# Shaping an antibody Fv against a streptococcal DUF6287 protein

A phenylalanine in a surface loop is the landmark of this site on a DUF6287 domain-containing protein from Streptococcus. Around it lie a β-strand, an acidic loop and a patch of mixed charge. All structures and outcomes here were computed by structure prediction, and none was confirmed by experiment.

The target sequence, possibly a single domain of the protein: MDINAIKNGDFSSIEGKWSNGHGGEDLVFSKDGLIAPEKFKVDLAESEIVNEFLRARYSGPSFGVFIQFIPAGVRIPDETSMDGLISDASDISKDRILYRASFPVHNKPEQFLYRVD

The starting antibody Fv: VH: EVQLLESGPGLVKPSQTLSLTCTVSGGSVNGRGIMYSWIRQHPGKGLEWIGYIDDEGGFTYNPSLKSRVAMSVDTSKNQFSLTLSSVTAADTAVYYCARLQGIETPKFIWGQGTLVTVSS VL: DIQMTQSPSSLSASVGDRVTIACRASQSVYNRLNWYQQKPGKAPKLLIYASSKNQSGVPSRFSGSGSGTDFTLTISSVRPEDFATYFCQQDFFFTLTFGQGTKVDIK

Binder residues are marked HC (heavy chain) or LC (light chain) and numbered sequentially along each chain, not by an antibody scheme. Each candidate was built from and compared with the parent sequence, the best design up to that point.

In the starting model, the landmark, target F103, lay against HC M35 and P106. CDR-H2 paired its backbone with target S62 and G64, CDR-H3 reached target D83 and K108, and LC aromatics covered target H22, F63, Y99 and E110.

## The CDR-H1 edge

Under HC G33K, predicted affinity for the target went up. The glycine had only grazed target F103 and P104, whereas the lysine formed a salt bridge with target E79. A long, positive side chain suits that acidic neighbor, which probably explains the gain. In CDR-H3, HC I103 also traded a backbone hydrogen bond with target D83 for one with N107. This candidate became the parent sequence.

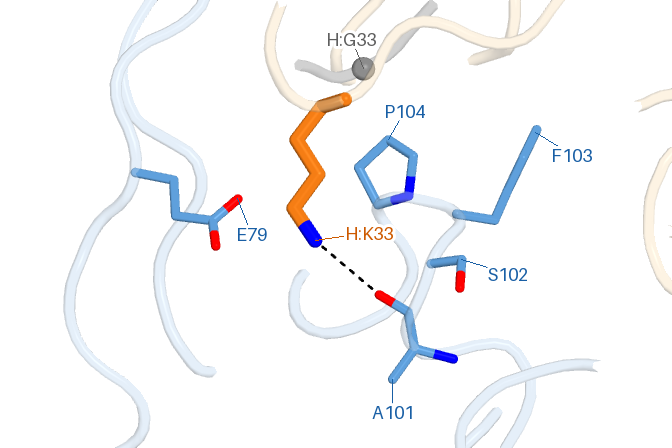
HC G33K is shown near target E79, F103 and P104, with the old side chain gray, the new one orange and target residues blue. These views use one predicted model apiece and draw its polar contacts as dashes; a bond that most other predictions lack is treated as absent in the text.

## CDR-H3 and the surrounding loops

When the binder took on HC F59Y/E104Y with LC Y30D, the result was a large loss of predicted binding. The complex could not be modelled with confidence, so the new contacts were unknown. In the parent sequence, HC F59 had rested against target F63 and G64, HC E104 had hardly reached the target, and LC Y30 had covered target H22 and E110. Replacing that last ring with a negative charge beside a glutamate was a plausible liability, though no change was tested separately.

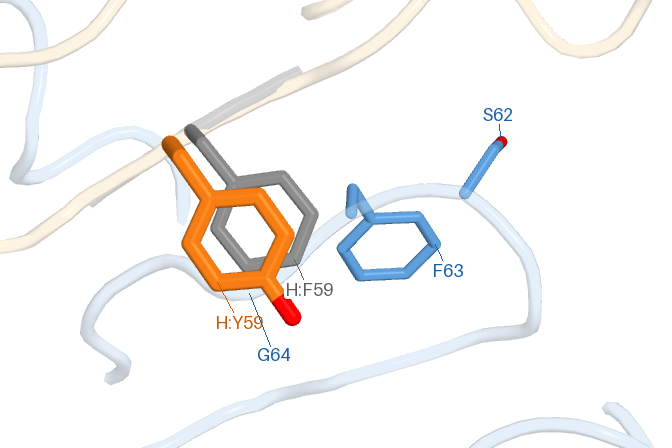
HC F59Y is shown with target S62, F63 and G64.

The HC R32Y/K33Y/I103N candidate was predicted to bind less tightly than the parent sequence. By this stage HC position 32 made no lasting contact, as either arginine or tyrosine. HC Y33 hydrogen-bonded to target E79 and lay against T80, S81 and P104, but gave up the salt bridge. HC N103 kept contact with target I86 and added hydrogen bonds to P104 and N107, while LC R32 lost touch with target K108. The missing charge pair may have outweighed the new contacts, and the changes were dropped.

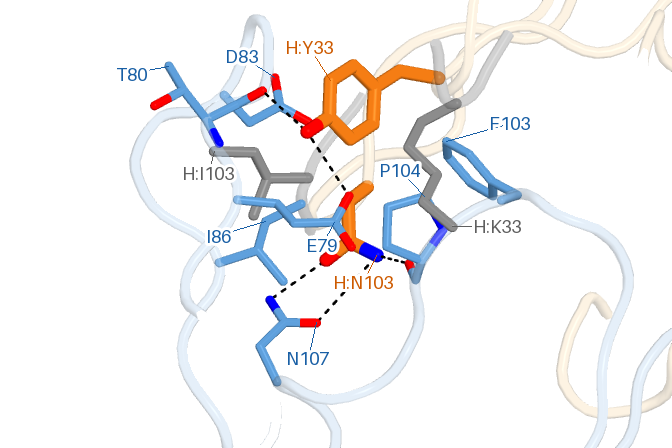
HC I103N/K33Y is shown with target E79, T80, D83, I86, P104 and N107.

With HC G102Y, predicted affinity went down. The glycine had sat lightly beside target D83 and P104, and the tyrosine settled against F103 and P104. Next door, however, HC I103 lost its contact with target G84 and its backbone hydrogen bond to N107. Glycine permits backbone shapes that other residues resist, so the ring may have disturbed the loop. The glycine stayed.

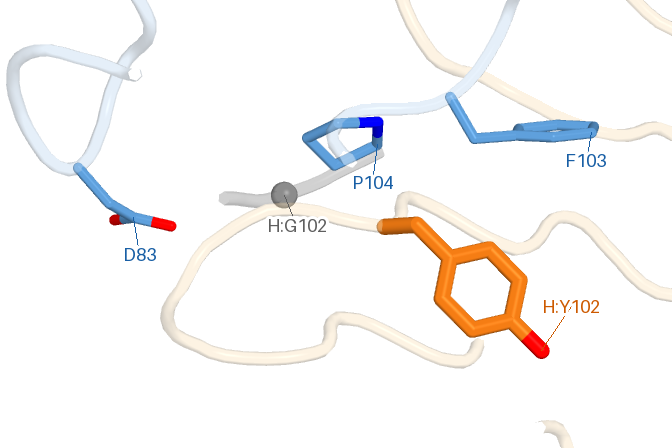
HC G102Y is shown with target D83, F103 and P104.

Combining HC L100V with LC F92Q brought a loss of predicted binding. HC V100 reached target F103, where the leucine had made no stable contact. LC F92, though, had spread across target H22, E110 and Q111, with backbone hydrogen bonds to R100 and Q111, and glutamine offered only a hydrogen bond to Q111. Losing the broad aromatic face was the likelier cost, despite a new hydrogen bond from LC Y30 to the target H22 backbone. Neither change was kept.

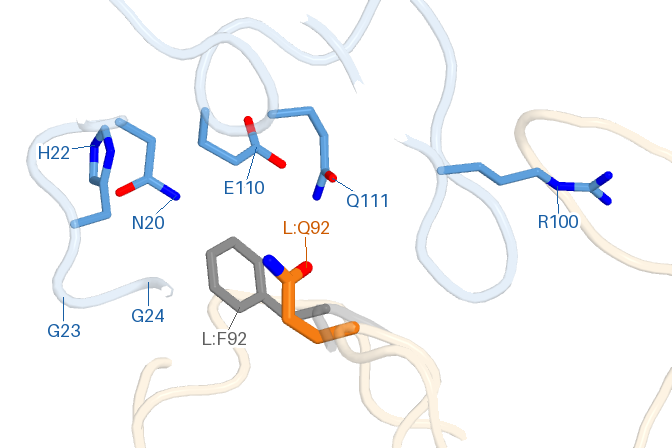
LC F92Q is shown with target H22, R100, E110 and Q111.

## CDR-H2 along the target strand

The HC F59W/T60V candidate was predicted to bind more tightly than the parent sequence. Tryptophan preserved the backbone pairing with target G64 and extended the contact from F63 and G64 to S62. Because glycine has no side chain, the strand there can accommodate a broad ring. Valine met target F63 as threonine had, with a similar shape but a wholly nonpolar surface. Either change could have helped, and both were carried forward, although HC I103 lost its hydrogen bond to target N107.

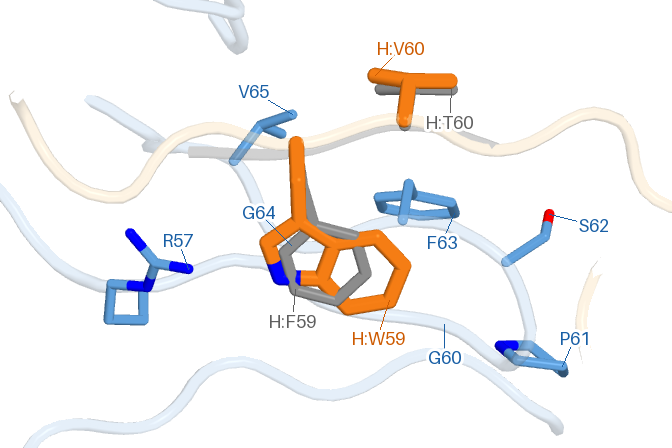
HC F59W/T60V is shown with target S62, F63, G64 and V65.

## CDR-L1 and the heavy-chain loops

Under HC E104D with LC Y30N, predicted affinity fell. The HC glutamate had only brushed target K108, and the shorter aspartate hydrogen-bonded to N107. LC N30 still touched target E110 but no longer reached H22, and LC F94 lost contact with target V65. The smaller side chain at LC position 30 may have given up more than the new hydrogen bond repaid, and the parent sequence stood.

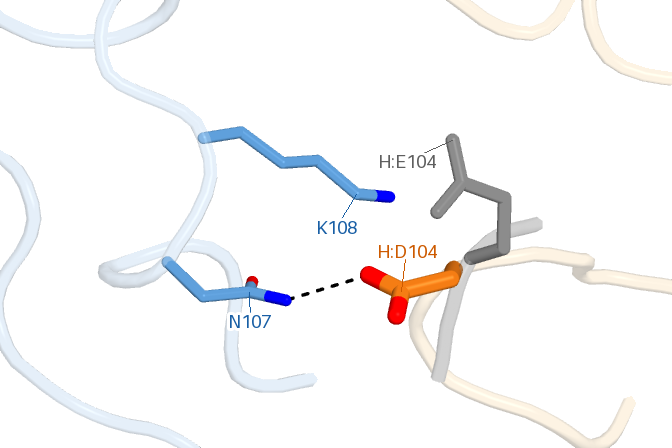
HC E104D is shown with target N107 and K108.

Introducing HC T105N with LC Y30R led to a large loss of predicted binding. HC position 105 remained marginal, shifting from target F103 toward D83. LC R30 touched target E110 without forming a salt bridge, despite the opposite charges, and it too lost H22. This again suggested a preference for a ring there, but the contacts did not explain the size of the drop. The candidate was set aside.

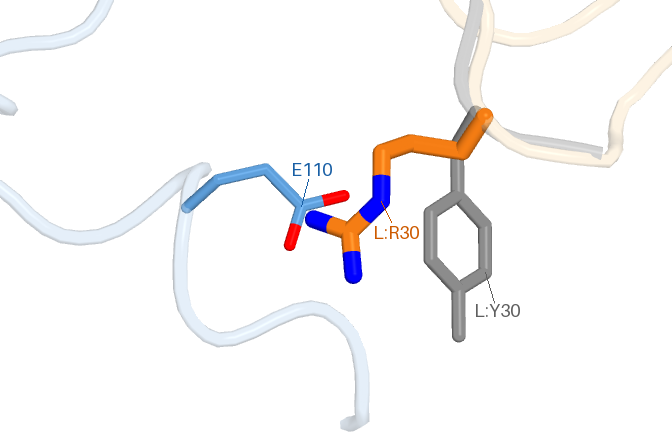
LC Y30R is shown beside target E110, with the old binder laid onto the new pose.

The candidate carrying HC W59R/G102E and LC R32I was predicted to bind far less tightly than the parent sequence. No reliable pose emerged. HC W59 had covered target S62 through G64, while HC G102 had skimmed target D83 and F103, and LC R32 had skimmed K108 and E110. Removing the ring from the strand, or replacing a flexible glycine with an acid near target D83, could each have been costly. None of these changes was retained.

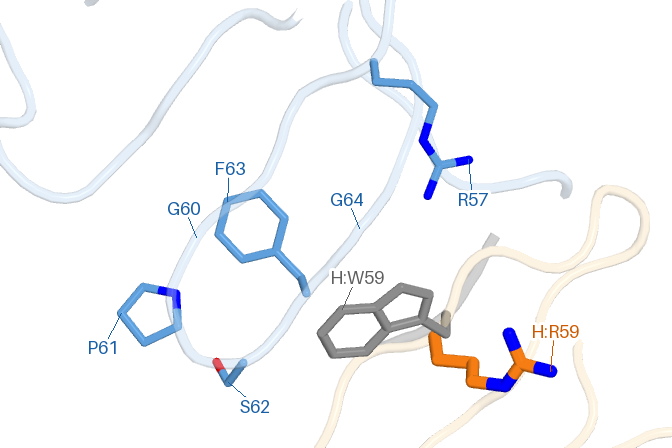
HC W59R is shown with target S62, F63 and G64, with the variant laid onto the earlier design's pose.

With LC S28D/R32H/F93K, predicted affinity held about steady. LC D28 lost the serine's hydrogen bond to the target H22 backbone. LC H32 engaged target K108 and hydrogen-bonded to E110, both of which the arginine had only grazed, and LC K93 lay against target Y99 where the phenylalanine had met G24. Gains and losses may have cancelled, and the parent sequence was kept.

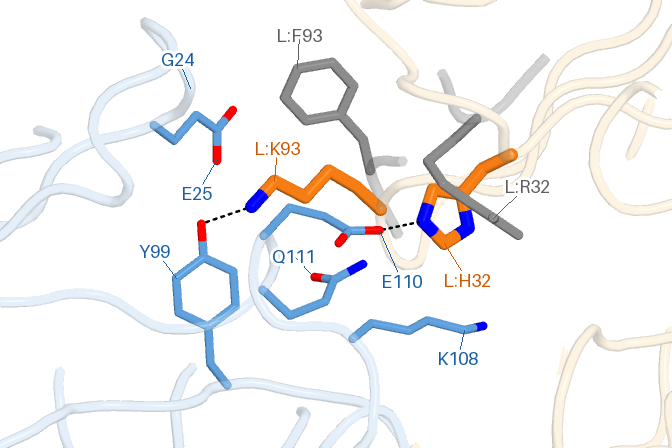
LC F93K/R32H is shown with target G24, Y99, K108 and E110.

## The heavy-chain face

When the binder took on HC M35L/G58E/I103Q, the result was an improvement in predicted binding. Leucine took over the methionine's contact with target F103. HC E58 filled space that glycine had left open, lying against target V65, F66 and S102 and hydrogen-bonding to the F66 and S102 backbones and the S102 side chain. HC Q103 kept contact with target D83 and I86 and added hydrogen bonds to the backbone of G84 and L85.

Both polar side chains thus found backbone partners, a plausible source of the gain. Glutamine's extra length may have mattered, since asparagine at HC position 103 had not made those bonds. No change was isolated, and all three entered the parent sequence.

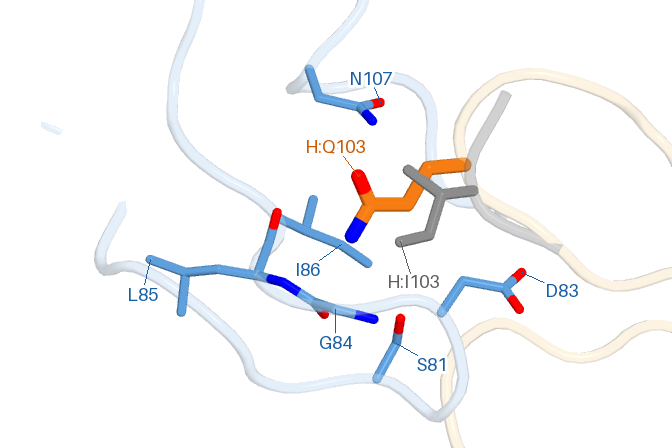
HC I103Q is shown with target D83, G84, L85 and I86.

The candidate with HC Q101I and LC K53R was predicted to bind about as tightly as the parent sequence. The isoleucine reached target M82, a reasonable nonpolar pairing where glutamine had held no contact. LC position 53, in CDR-L2, stayed clear of the target with either residue. The added contact apparently counted for little, and neither change was adopted.

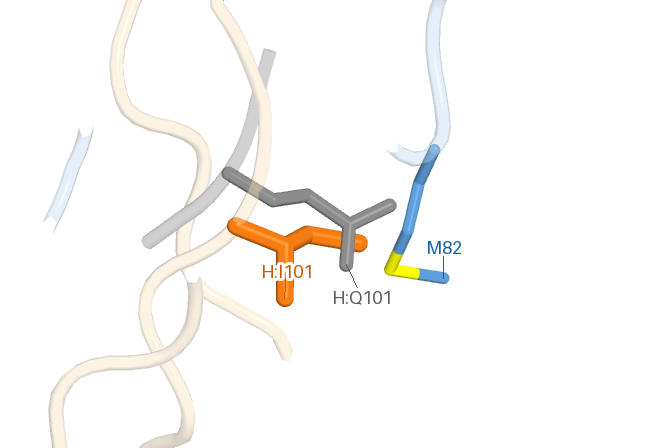
HC Q101I is shown with target M82.

Under HC G57A, predicted affinity was essentially unchanged. Both residues hydrogen-bonded to target R57 through their own backbone, which probably explains why a methyl group made so little difference. The glycine was retained.

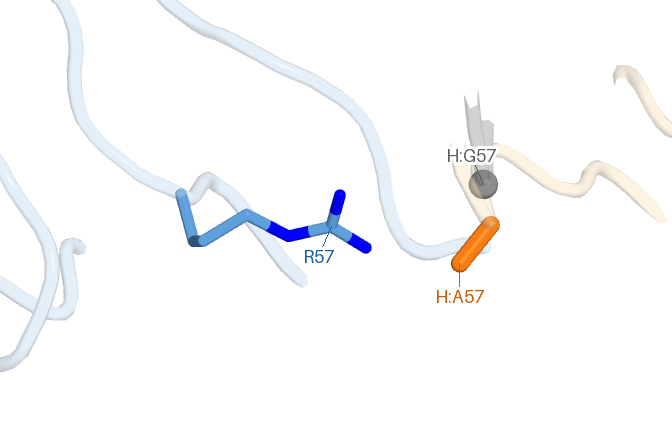
HC G57A is shown with target R57.

## The light-chain face

Adding LC V29I/F94Y produced no clear change in predicted binding. LC position 29 had no lasting target contact before or after. LC F94 had nestled among target Y58, F63, V65, Y99 and R100, and tyrosine kept only F63, while LC F92 regained contact with target Q111. The contacts did not explain why this thinner fit cost so little. The parent sequence stood.

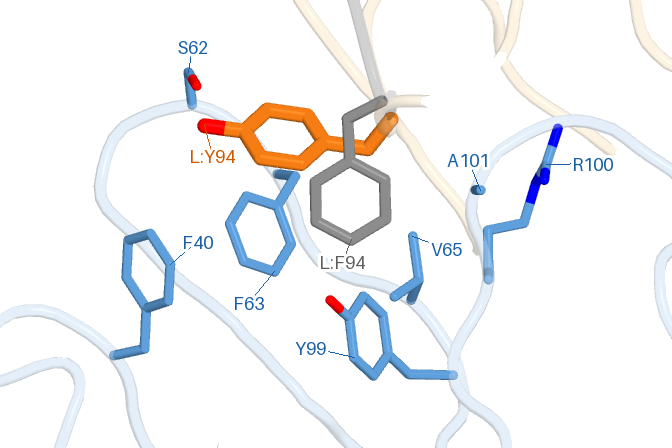
LC V29I/F94Y is shown at position 94, with target F63, V65, Y99 and R100.

## What the target asks of a binder

The best design carried HC G33K/M35L/G58E/F59W/T60V/I103Q and the original LC. Its interface was modelled with confidence, and it was predicted to bind far better than the starting Fv.

Its sequence: VH: EVQLLESGPGLVKPSQTLSLTCTVSGGSVNGRKILYSWIRQHPGKGLEWIGYIDDEGEWVYNPSLKSRVAMSVDTSKNQFSLTLSSVTAADTAVYYCARLQGQETPKFIWGQGTLVTVSS VL: DIQMTQSPSSLSASVGDRVTIACRASQSVYNRLNWYQQKPGKAPKLLIYASSKNQSGVPSRFSGSGSGTDFTLTISSVRPEDFATYFCQQDFFFTLTFGQGTKVDIK

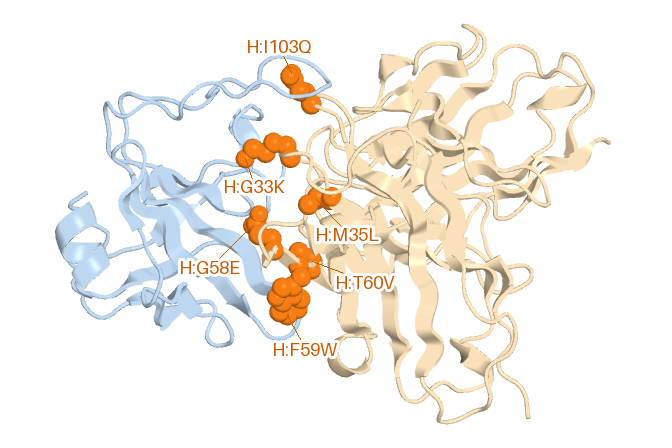
The whole final complex is shown with the target pale blue, the binder pale orange and the side chains that differ from the start as orange spheres.

The predictions favor a positive side chain at HC position 33, facing target E79, and nonpolar residues around target F103, supplied by HC L35, L100 and P106. Along the strand, they favor backbone pairing with target S62 and G64, a large ring at HC position 59 and a small nonpolar residue at 60. Long polar side chains at HC positions 58 and 103 suit the backbone groups of target F66, S102, G84 and L85. Aromatics at LC positions 30 and 92 appear to suit target H22 and E110. Apart from the lysine, these preferences rest on combined changes or on modelled contacts.

The predictions argue against enlarging HC G102 and, less directly, against trading the rings at HC position 59 or LC positions 30 and 92 for polar or charged side chains. An added contact was no guarantee of a predicted gain, particularly when an existing one was given up to make it.